Biochemist: An aspartate on one of the target's helices is ringed by polar groups from the starting nanobody. The target is a YbgF trimerisation domain-containing protein from Alphaproteobacteria.

Target: MRYASAALLCATLMFTNTAAFAETDEADKARIQILEDQVTQLKAEVRRLRLTTSEMQTRLNQVNIILHDLQQPEKAELSDEEADCQQRLADAHKTRDKLVSLGYKAGHPDVVNVSVLLEQLEKECKSKQP

Starting nanobody, numbered sequentially: QVQLAESGGGLVQPGGSLRLSCSASGGIFNIFRMGWYRQAPGKQRELVASIFGFVPGLTNYADSVKGRFTISRDNVEKRVYLEMNNLKPEDTAVYYCNADINPKRYWGQGTQVTVSS

Predicted complex (target, then binder):
Amino acid sequence: MRYASAALLCATLMFTNTAAFAETDEADKARIQILEDQVTQLKAEVRRLRLTTSEMQTRLNQVNIILHDLQQPEKAELSDEEADCQQRLADAHKTRDKLVSLGYKAGHPDVVNVSVLLEQLEKECKSKQP
Amino acid sequence: QVQLAESGGGLVQPGGSLRLSCSASGGIFNIFRMGWYRQAPGKQRELVASIFGFVPGLTNYADSVKGRFTISRDNVEKRVYLEMNNLKPEDTAVYYCNADINPKRYWGQGTQVTVSS
Repeated sequence: MRYASAALLCATLMFTNTAAFAETDEADKARIQILEDQVTQLKAEVRRLRLTTSEMQTRLNQVNIILHDLQQPEKAELSDEEADCQQRLADAHKTRDKLVSLGYKAGHPDVVNVSVLLEQLEKECKSKQP
Repeated sequence: QVQLAESGGGLVQPGGSLRLSCSASGGIFNIFRMGWYRQAPGKQRELVASIFGFVPGLTNYADSVKGRFTISRDNVEKRVYLEMNNLKPEDTAVYYCNADINPKRYWGQGTQVTVSS
């Protein structure tokens, strides 16, 4: 009687452990399949997001081209008269700045003459703007 | 009436030097601004260098020539000079002497400078 009870108990424990181990293997295979499906779906979503991002970048580039065309006015092509006047105005400003940096005062002949020239050029250049 | 005449242009190799001279005759020399302009084919006329007034060192240069070109003036001989060193192909142009004597501007006929191998 003790022999039969111990043998039955051992067989039951071995069968139970084998069934639990087999169930664990089947659960692991199912879990791996779910994860593989999720990875496949995530890869597809990443691909979709990359395409959407590329389309948005293309649209931004098109908007930037339009804005550049609107913001690049014809004044980048100054007439010969406007360009000459702007060069002379810039040159006179440099001369005035040099006189100031050297410490010459408003009464000095060169300061007077460059100040008169600047006043004339500012009026002349303004009249040549469209 | 002021008349301006340029000289000293010519053909020179890259890295070479030229000295342009501008003589002024008639009227009052050099009261306000004297300068050198250049015009290359298909480009706008560019102010290259200027000299103003009587205070020494009132000279200005275009950025493209700064450090290579020197403008100077001889009030006794009534001449303005442009010393051009380390010449480059992009310096090829007709160079004009200019005098701005308020309210009038005077120009020379121009002298050709060609920088080519």

Structural biologist: That is the target's D91, met by the binder's R33, S50 and N60. Nothing here has been made or assayed, so structures and outcomes alike are predictions. Edited residues are always the binder's, and the partners they touch are the target's.

Biochemist: The first round is F52W, in CDR2, where the phenylalanine rests against T95, N113 and V114.

Structural biologist: It ranks higher and becomes the running best. The pose shifts, and W52 hydrogen-bonds to D91 and T95 while lying against both, plus A92, V114 and L117. The indole probably suits this partly polar patch because it combines a broad face with a hydrogen-bond donor.

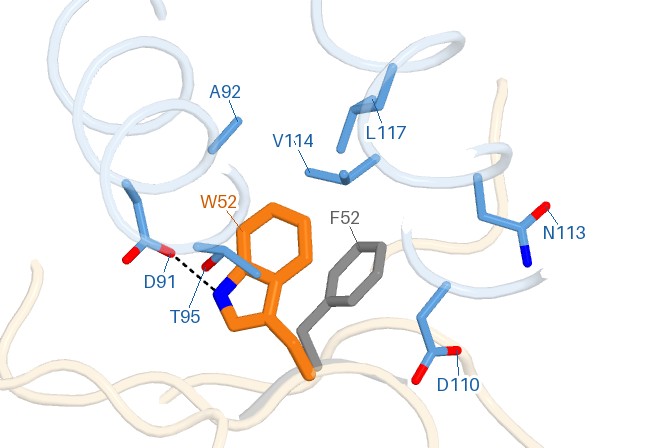
F52W near the target's D91, T95, V114 and L117, with the old side chain gray, the new one orange and target residues blue. The close-ups each come from a single predicted structure, whose polar contacts are dashed; a bond that most other predictions lack is treated as absent in the text.

Biochemist: What about F32I/S50K/W52F? F32 in CDR1 touches D110, N113 and V114, S50 hydrogen-bonds to D91, and W52 has the contacts just described.

Structural biologist: That ranks far lower, with no reliable pose. Phenylalanine gives up the indole's donor, and lysine may crowd D91 despite its complementary charge, but the effects cannot be separated.

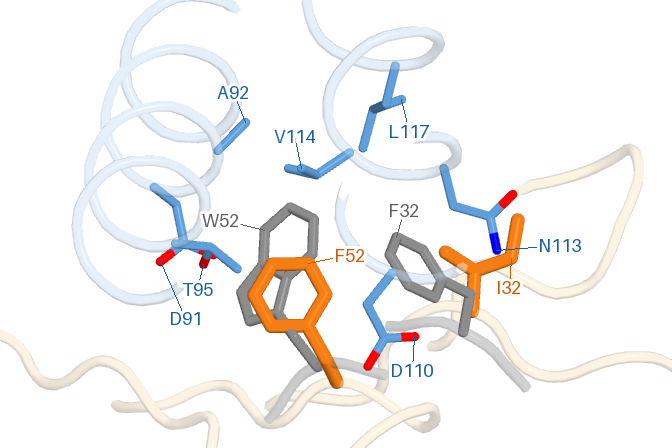
W52F and F32I near the target's D91, T95, N113 and V114.

Biochemist: F32I/S50W/L58R changes F32 and S50 again, along with CDR2's L58, which lies against T95 and L99.

Structural biologist: The set is predicted to be severely damaging, and the binder has no dependable placement. Tryptophan may be too bulky at 50, and arginine would bring positive charge near the target's K98.

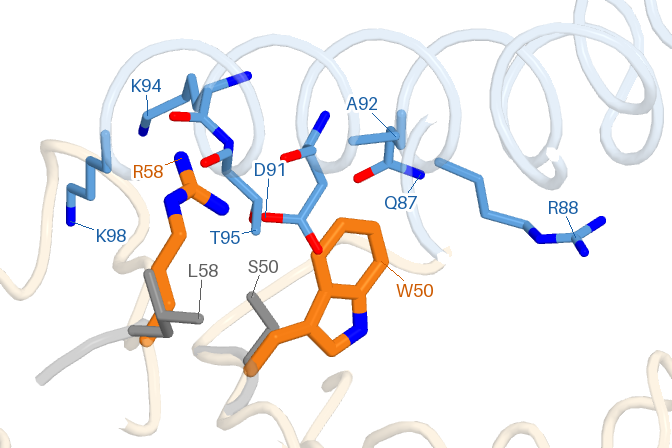
L58R and S50W near the target's D91, K94, T95 and K98.

Biochemist: And F32L/F54K/P103Y? F32 sits on D110, N113 and V114, F54 in CDR2 bonds to D110 through its backbone, and P103 in CDR3 has no lasting partner.

Structural biologist: This combination is predicted to be advantageous and becomes the running best. L32 touches N113 and L117, K54 keeps the backbone bond, and Y103 finds no regular partner. As the pose shifts, framework Q39 and Q112 reach the target's I65 and T58, while the binder's N102 loses its bond to Q120. The overall fit may be better, but no single edit can take the credit.

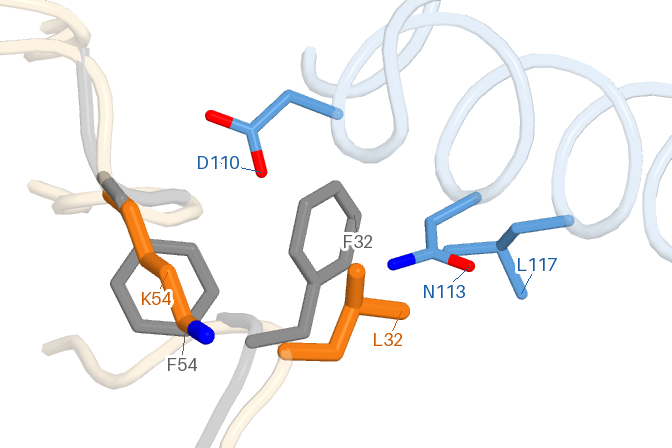
F32L and F54K near the target's D110, N113 and L117.

Biochemist: V55I/P56A/L58I is all in CDR2. V55 touches L99, Y104 and D110, with a backbone bond to D110. P56 has no steady partner, and L58 meets T95 and L99.

Structural biologist: It ranks about level, so the running best stays. I55 keeps the backbone bond but leans on H108. A56 touches Y104 and bonds to D110 through its backbone, and I58 adds K98 to leucine's partners. The gains and losses seem to cancel.

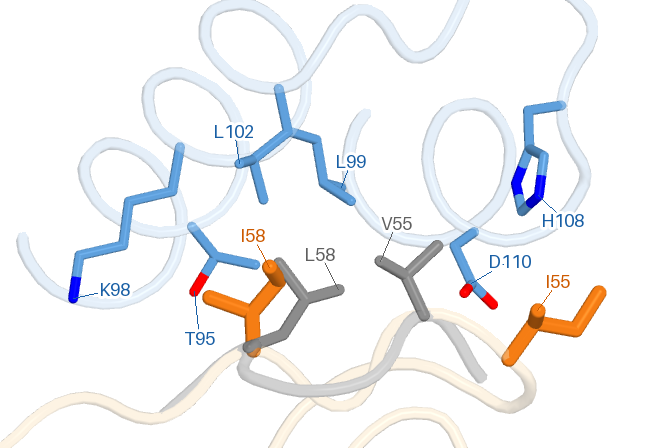
V55I and L58I near the target's T95, K98, L99, H108 and D110.

Biochemist: What does G53M do? That CDR2 glycine only grazes D110.

Structural biologist: It ranks much lower. Methionine makes no lasting contact, and the pose shifts. W52 loses its hold on D91 and framework Q44 its bond to D80, although the binder's R33 and Y37 gain contacts. The loop likely needs glycine's small size or backbone freedom.

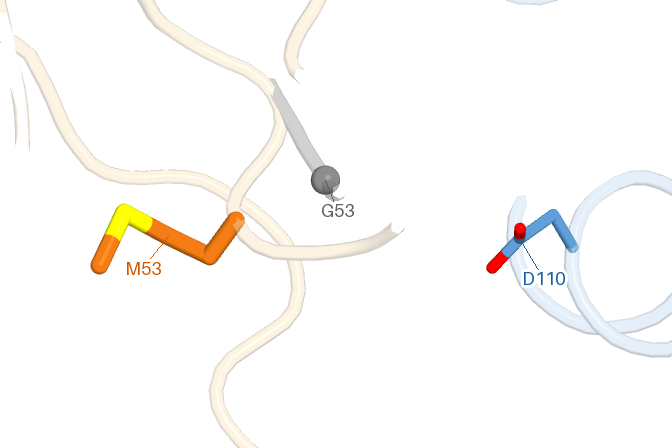
G53M beside the target's D110.

Biochemist: Take L32F/L58I/R105M. L32 touches N113 and L117, and L58 touches T95 and L99. R105 in CDR3 forms a salt bridge with D84 and lies against the like-charged R88.

Structural biologist: Heavy damage is predicted, and no trustworthy pose emerges. F32 and I58 have each appeared in well-placed designs, so suspicion falls on losing the salt bridge, though R105M is not isolated.

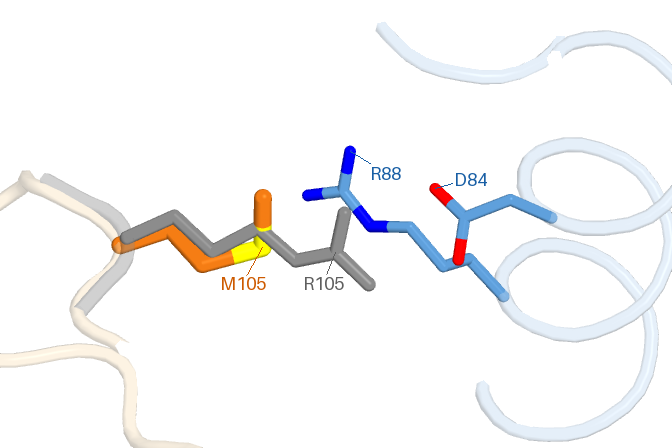
R105M near the target's D84 and R88.

Biochemist: How about G57N, at a CDR2 glycine that just brushes K98?

Structural biologist: It is predicted to be tolerated, with no real gain, and is not kept. Asparagine finds no steady partner, so there is probably spare room here.

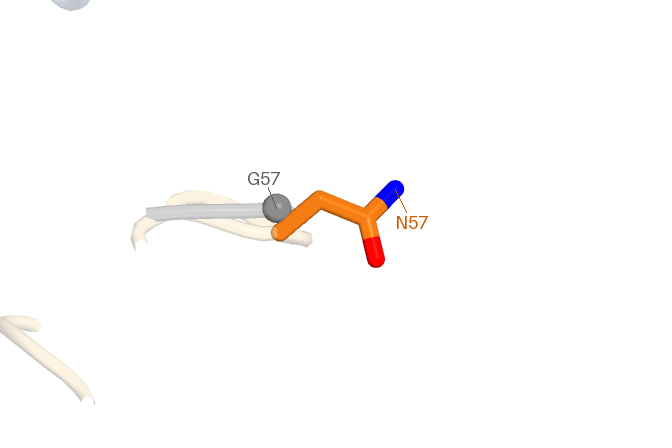
G57N, with no target residue close enough to be drawn.

Biochemist: In S50K/W52Y/L58H, the old serine and tryptophan both bond to D91, the tryptophan also reaches from T95 to L117, and the leucine covers T95 and L99.

Structural biologist: The variant ranks far below the running best and cannot be placed with confidence. Tyrosine and histidine may fit the nonpolar surfaces poorly, or lysine may again crowd D91.

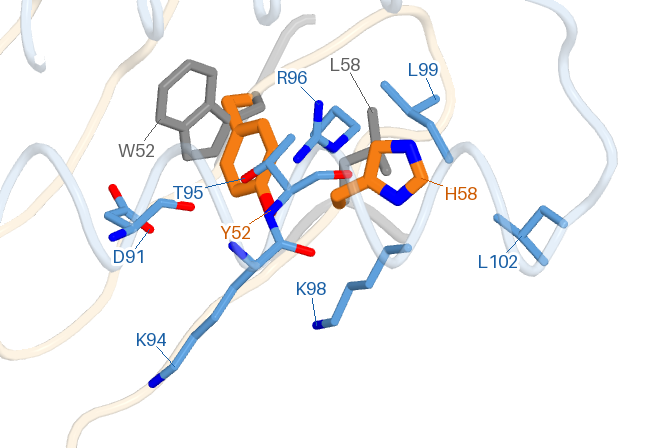
W52Y and L58H near the target's D91, T95, K98 and L99.

Biochemist: What of S50G/G53N/R105K? S50 bonds to D91, G53 skims D110, and R105 pairs with D84.

Structural biologist: It ranks far lower, and its pose is uncertain. Lysine keeps the charge, but the serine hydroxyl is gone and position 53 gains a side chain, which may be harmful in itself, as methionine suggests.

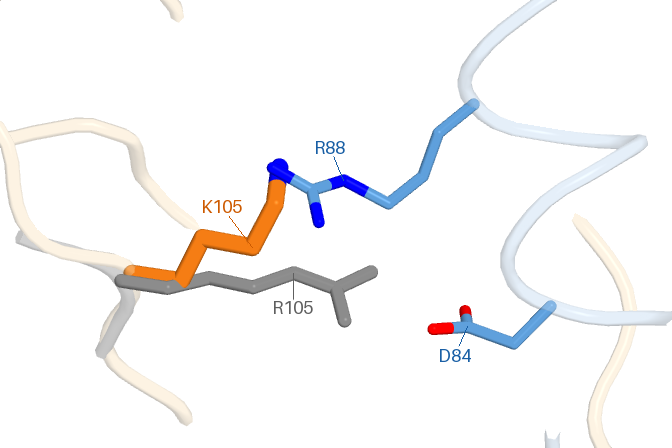
R105K near the target's D84 and R88.

Biochemist: Consider K54G/P56S/L58I. K54 bonds to D110 by its backbone, P56 has no regular contact, and L58 rests on T95 and L99.

Structural biologist: The ranking is essentially unchanged, and the running best stands. S56 touches Y104 and bonds to D110 through backbone and side chain, and I58 again adds K98. However, G54 only grazes D110, and V55 stops resting against L99, Y104 and D110. It looks like an even trade.

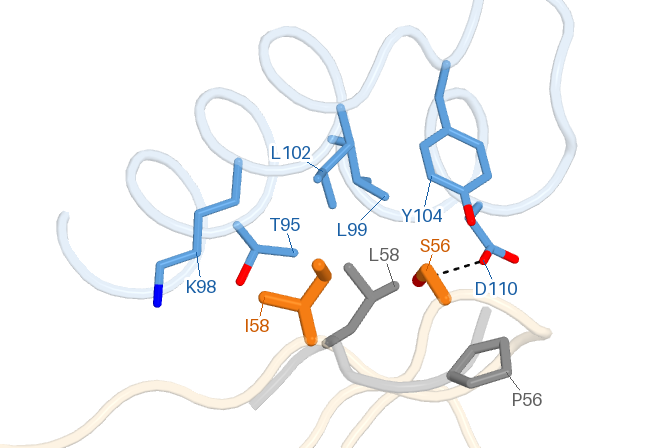
L58I and P56S near the target's T95, K98, L99, Y104 and D110.

Biochemist: And S50G/G53R/L58P, where S50 holds D91, G53 sits by D110, and L58 meets T95 and L99?

Structural biologist: These are predicted to be very damaging together, leaving no credible pose. Besides the missing hydroxyl, replacing the glycine and adding a proline could each distort CDR2.

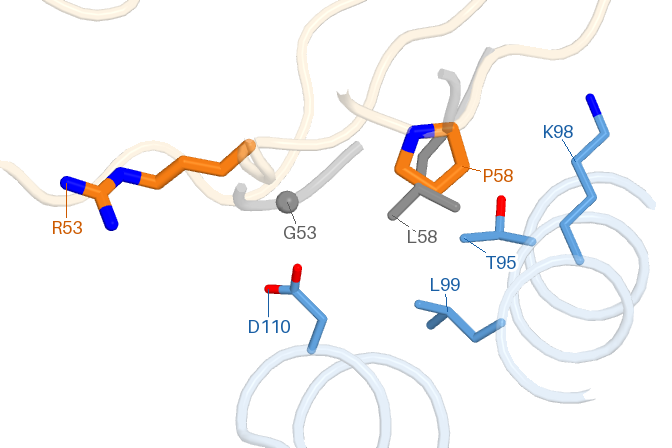
L58P and G53R near the target's T95, K98, L99 and D110.

Biochemist: Then W52R/L58M/R105Y. W52 spans D91, A92, T95, V114 and L117, L58 touches T95 and L99, and R105 bridges to D84.

Structural biologist: The ranking falls steeply, with no settled placement. Arginine could pair with D91 but is probably a poor substitute for indole against V114 and L117, and tyrosine cannot form the D84 salt bridge.

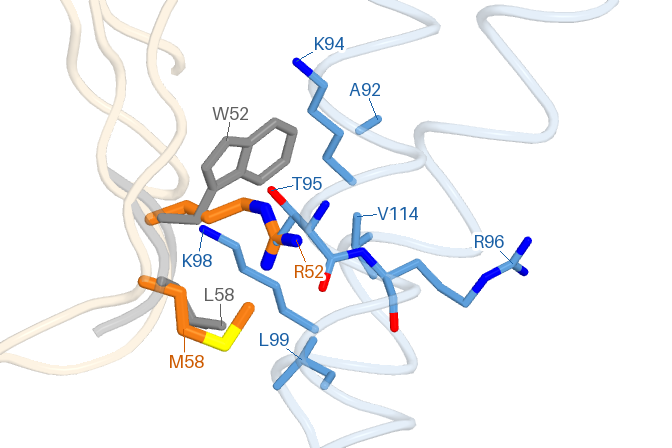
W52R and L58M near the target's A92, T95, L99 and V114.

Biochemist: How does L32W/L58T/R105E fare? The leucines touch N113 and L117, and T95 and L99, respectively, while R105 lies by D84 and R88.

Structural biologist: It ranks much lower, without a reliable pose. Glutamate might suit R88 but would be expected to repel D84. The size changes at both leucines could also contribute.

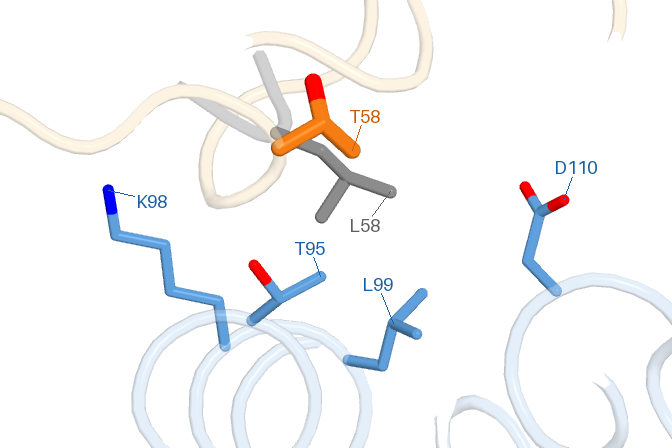
L58T near the target's T95, K98, L99 and D110.

Biochemist: What about R33S, at the CDR1 arginine that forms a salt bridge with D91?

Structural biologist: The edit is predicted to be tolerated, ranking about the same, and is not carried forward. Serine has no steady contact, while the binder's Y103 gains a hydrogen bond to N113. That may compensate, or the other bonds to D91 may suffice.

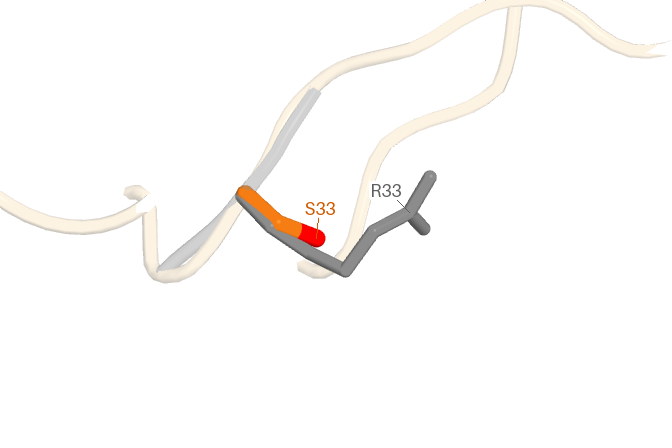
R33S, with no target residue near enough to be drawn.

Biochemist: And S50D/G53R/K54E? S50 bonds to D91, G53 brushes D110, and K54's backbone bonds to D110.

Structural biologist: This ranks far lower and yields no convincing pose. It puts acids near both target aspartates and replaces G53, any of which could be responsible.

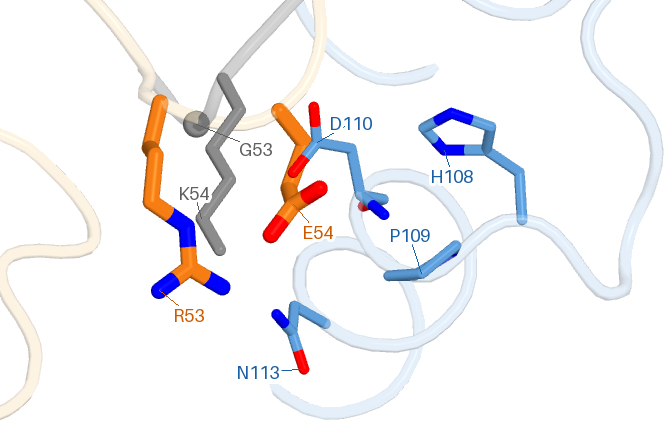
K54E and G53R near the target's H108, P109, D110 and N113.

Biochemist: Which design is best overall?

Structural biologist: The one carrying F32L/F52W/F54K/P103Y, which ranks far higher than the start and has a confidently predicted interface.

Its sequence: QVQLAESGGGLVQPGGSLRLSCSASGGIFNILRMGWYRQAPGKQRELVASIWGKVPGLTNYADSVKGRFTISRDNVEKRVYLEMNNLKPEDTAVYYCNADINYKRYWGQGTQVTVSS

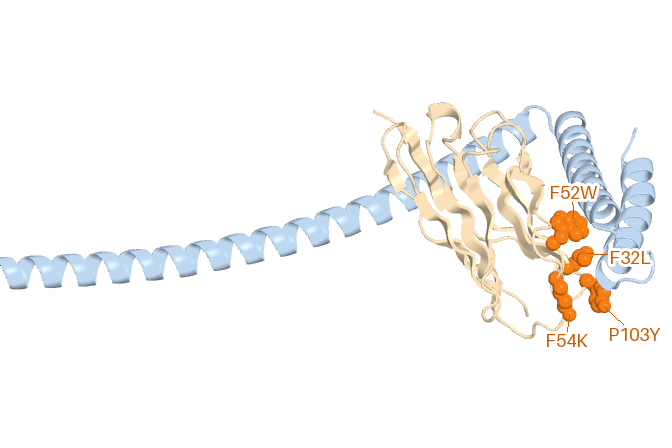
The final complex, with the target pale blue, the binder pale orange and side chains that differ from the start as orange spheres.

Biochemist: So what does this target want from a binder?

Structural biologist: The predictions favor tryptophan at 52, bonding to the target's D91 and T95 while covering V114 and L117, with the binder's small, polar S50 and framework N60 also holding D91. They favor glycine at 53, aliphatic side chains at 55 and 58 by the target's T95-to-H108 stretch, and CDR2 backbone bonds to D110. The best design also has leucine at 32 against L117, arginine at 105 paired with D84, D100 paired with R88, and framework contacts to D80 and Q87. Binder positions 33, 54, 56 and 57 have some latitude.

The clearest thing to avoid is bulk at 53. Replacing S50, W52 or R105, or putting acids near the target's aspartates, also looks unfavorable, though that evidence comes from combined edits.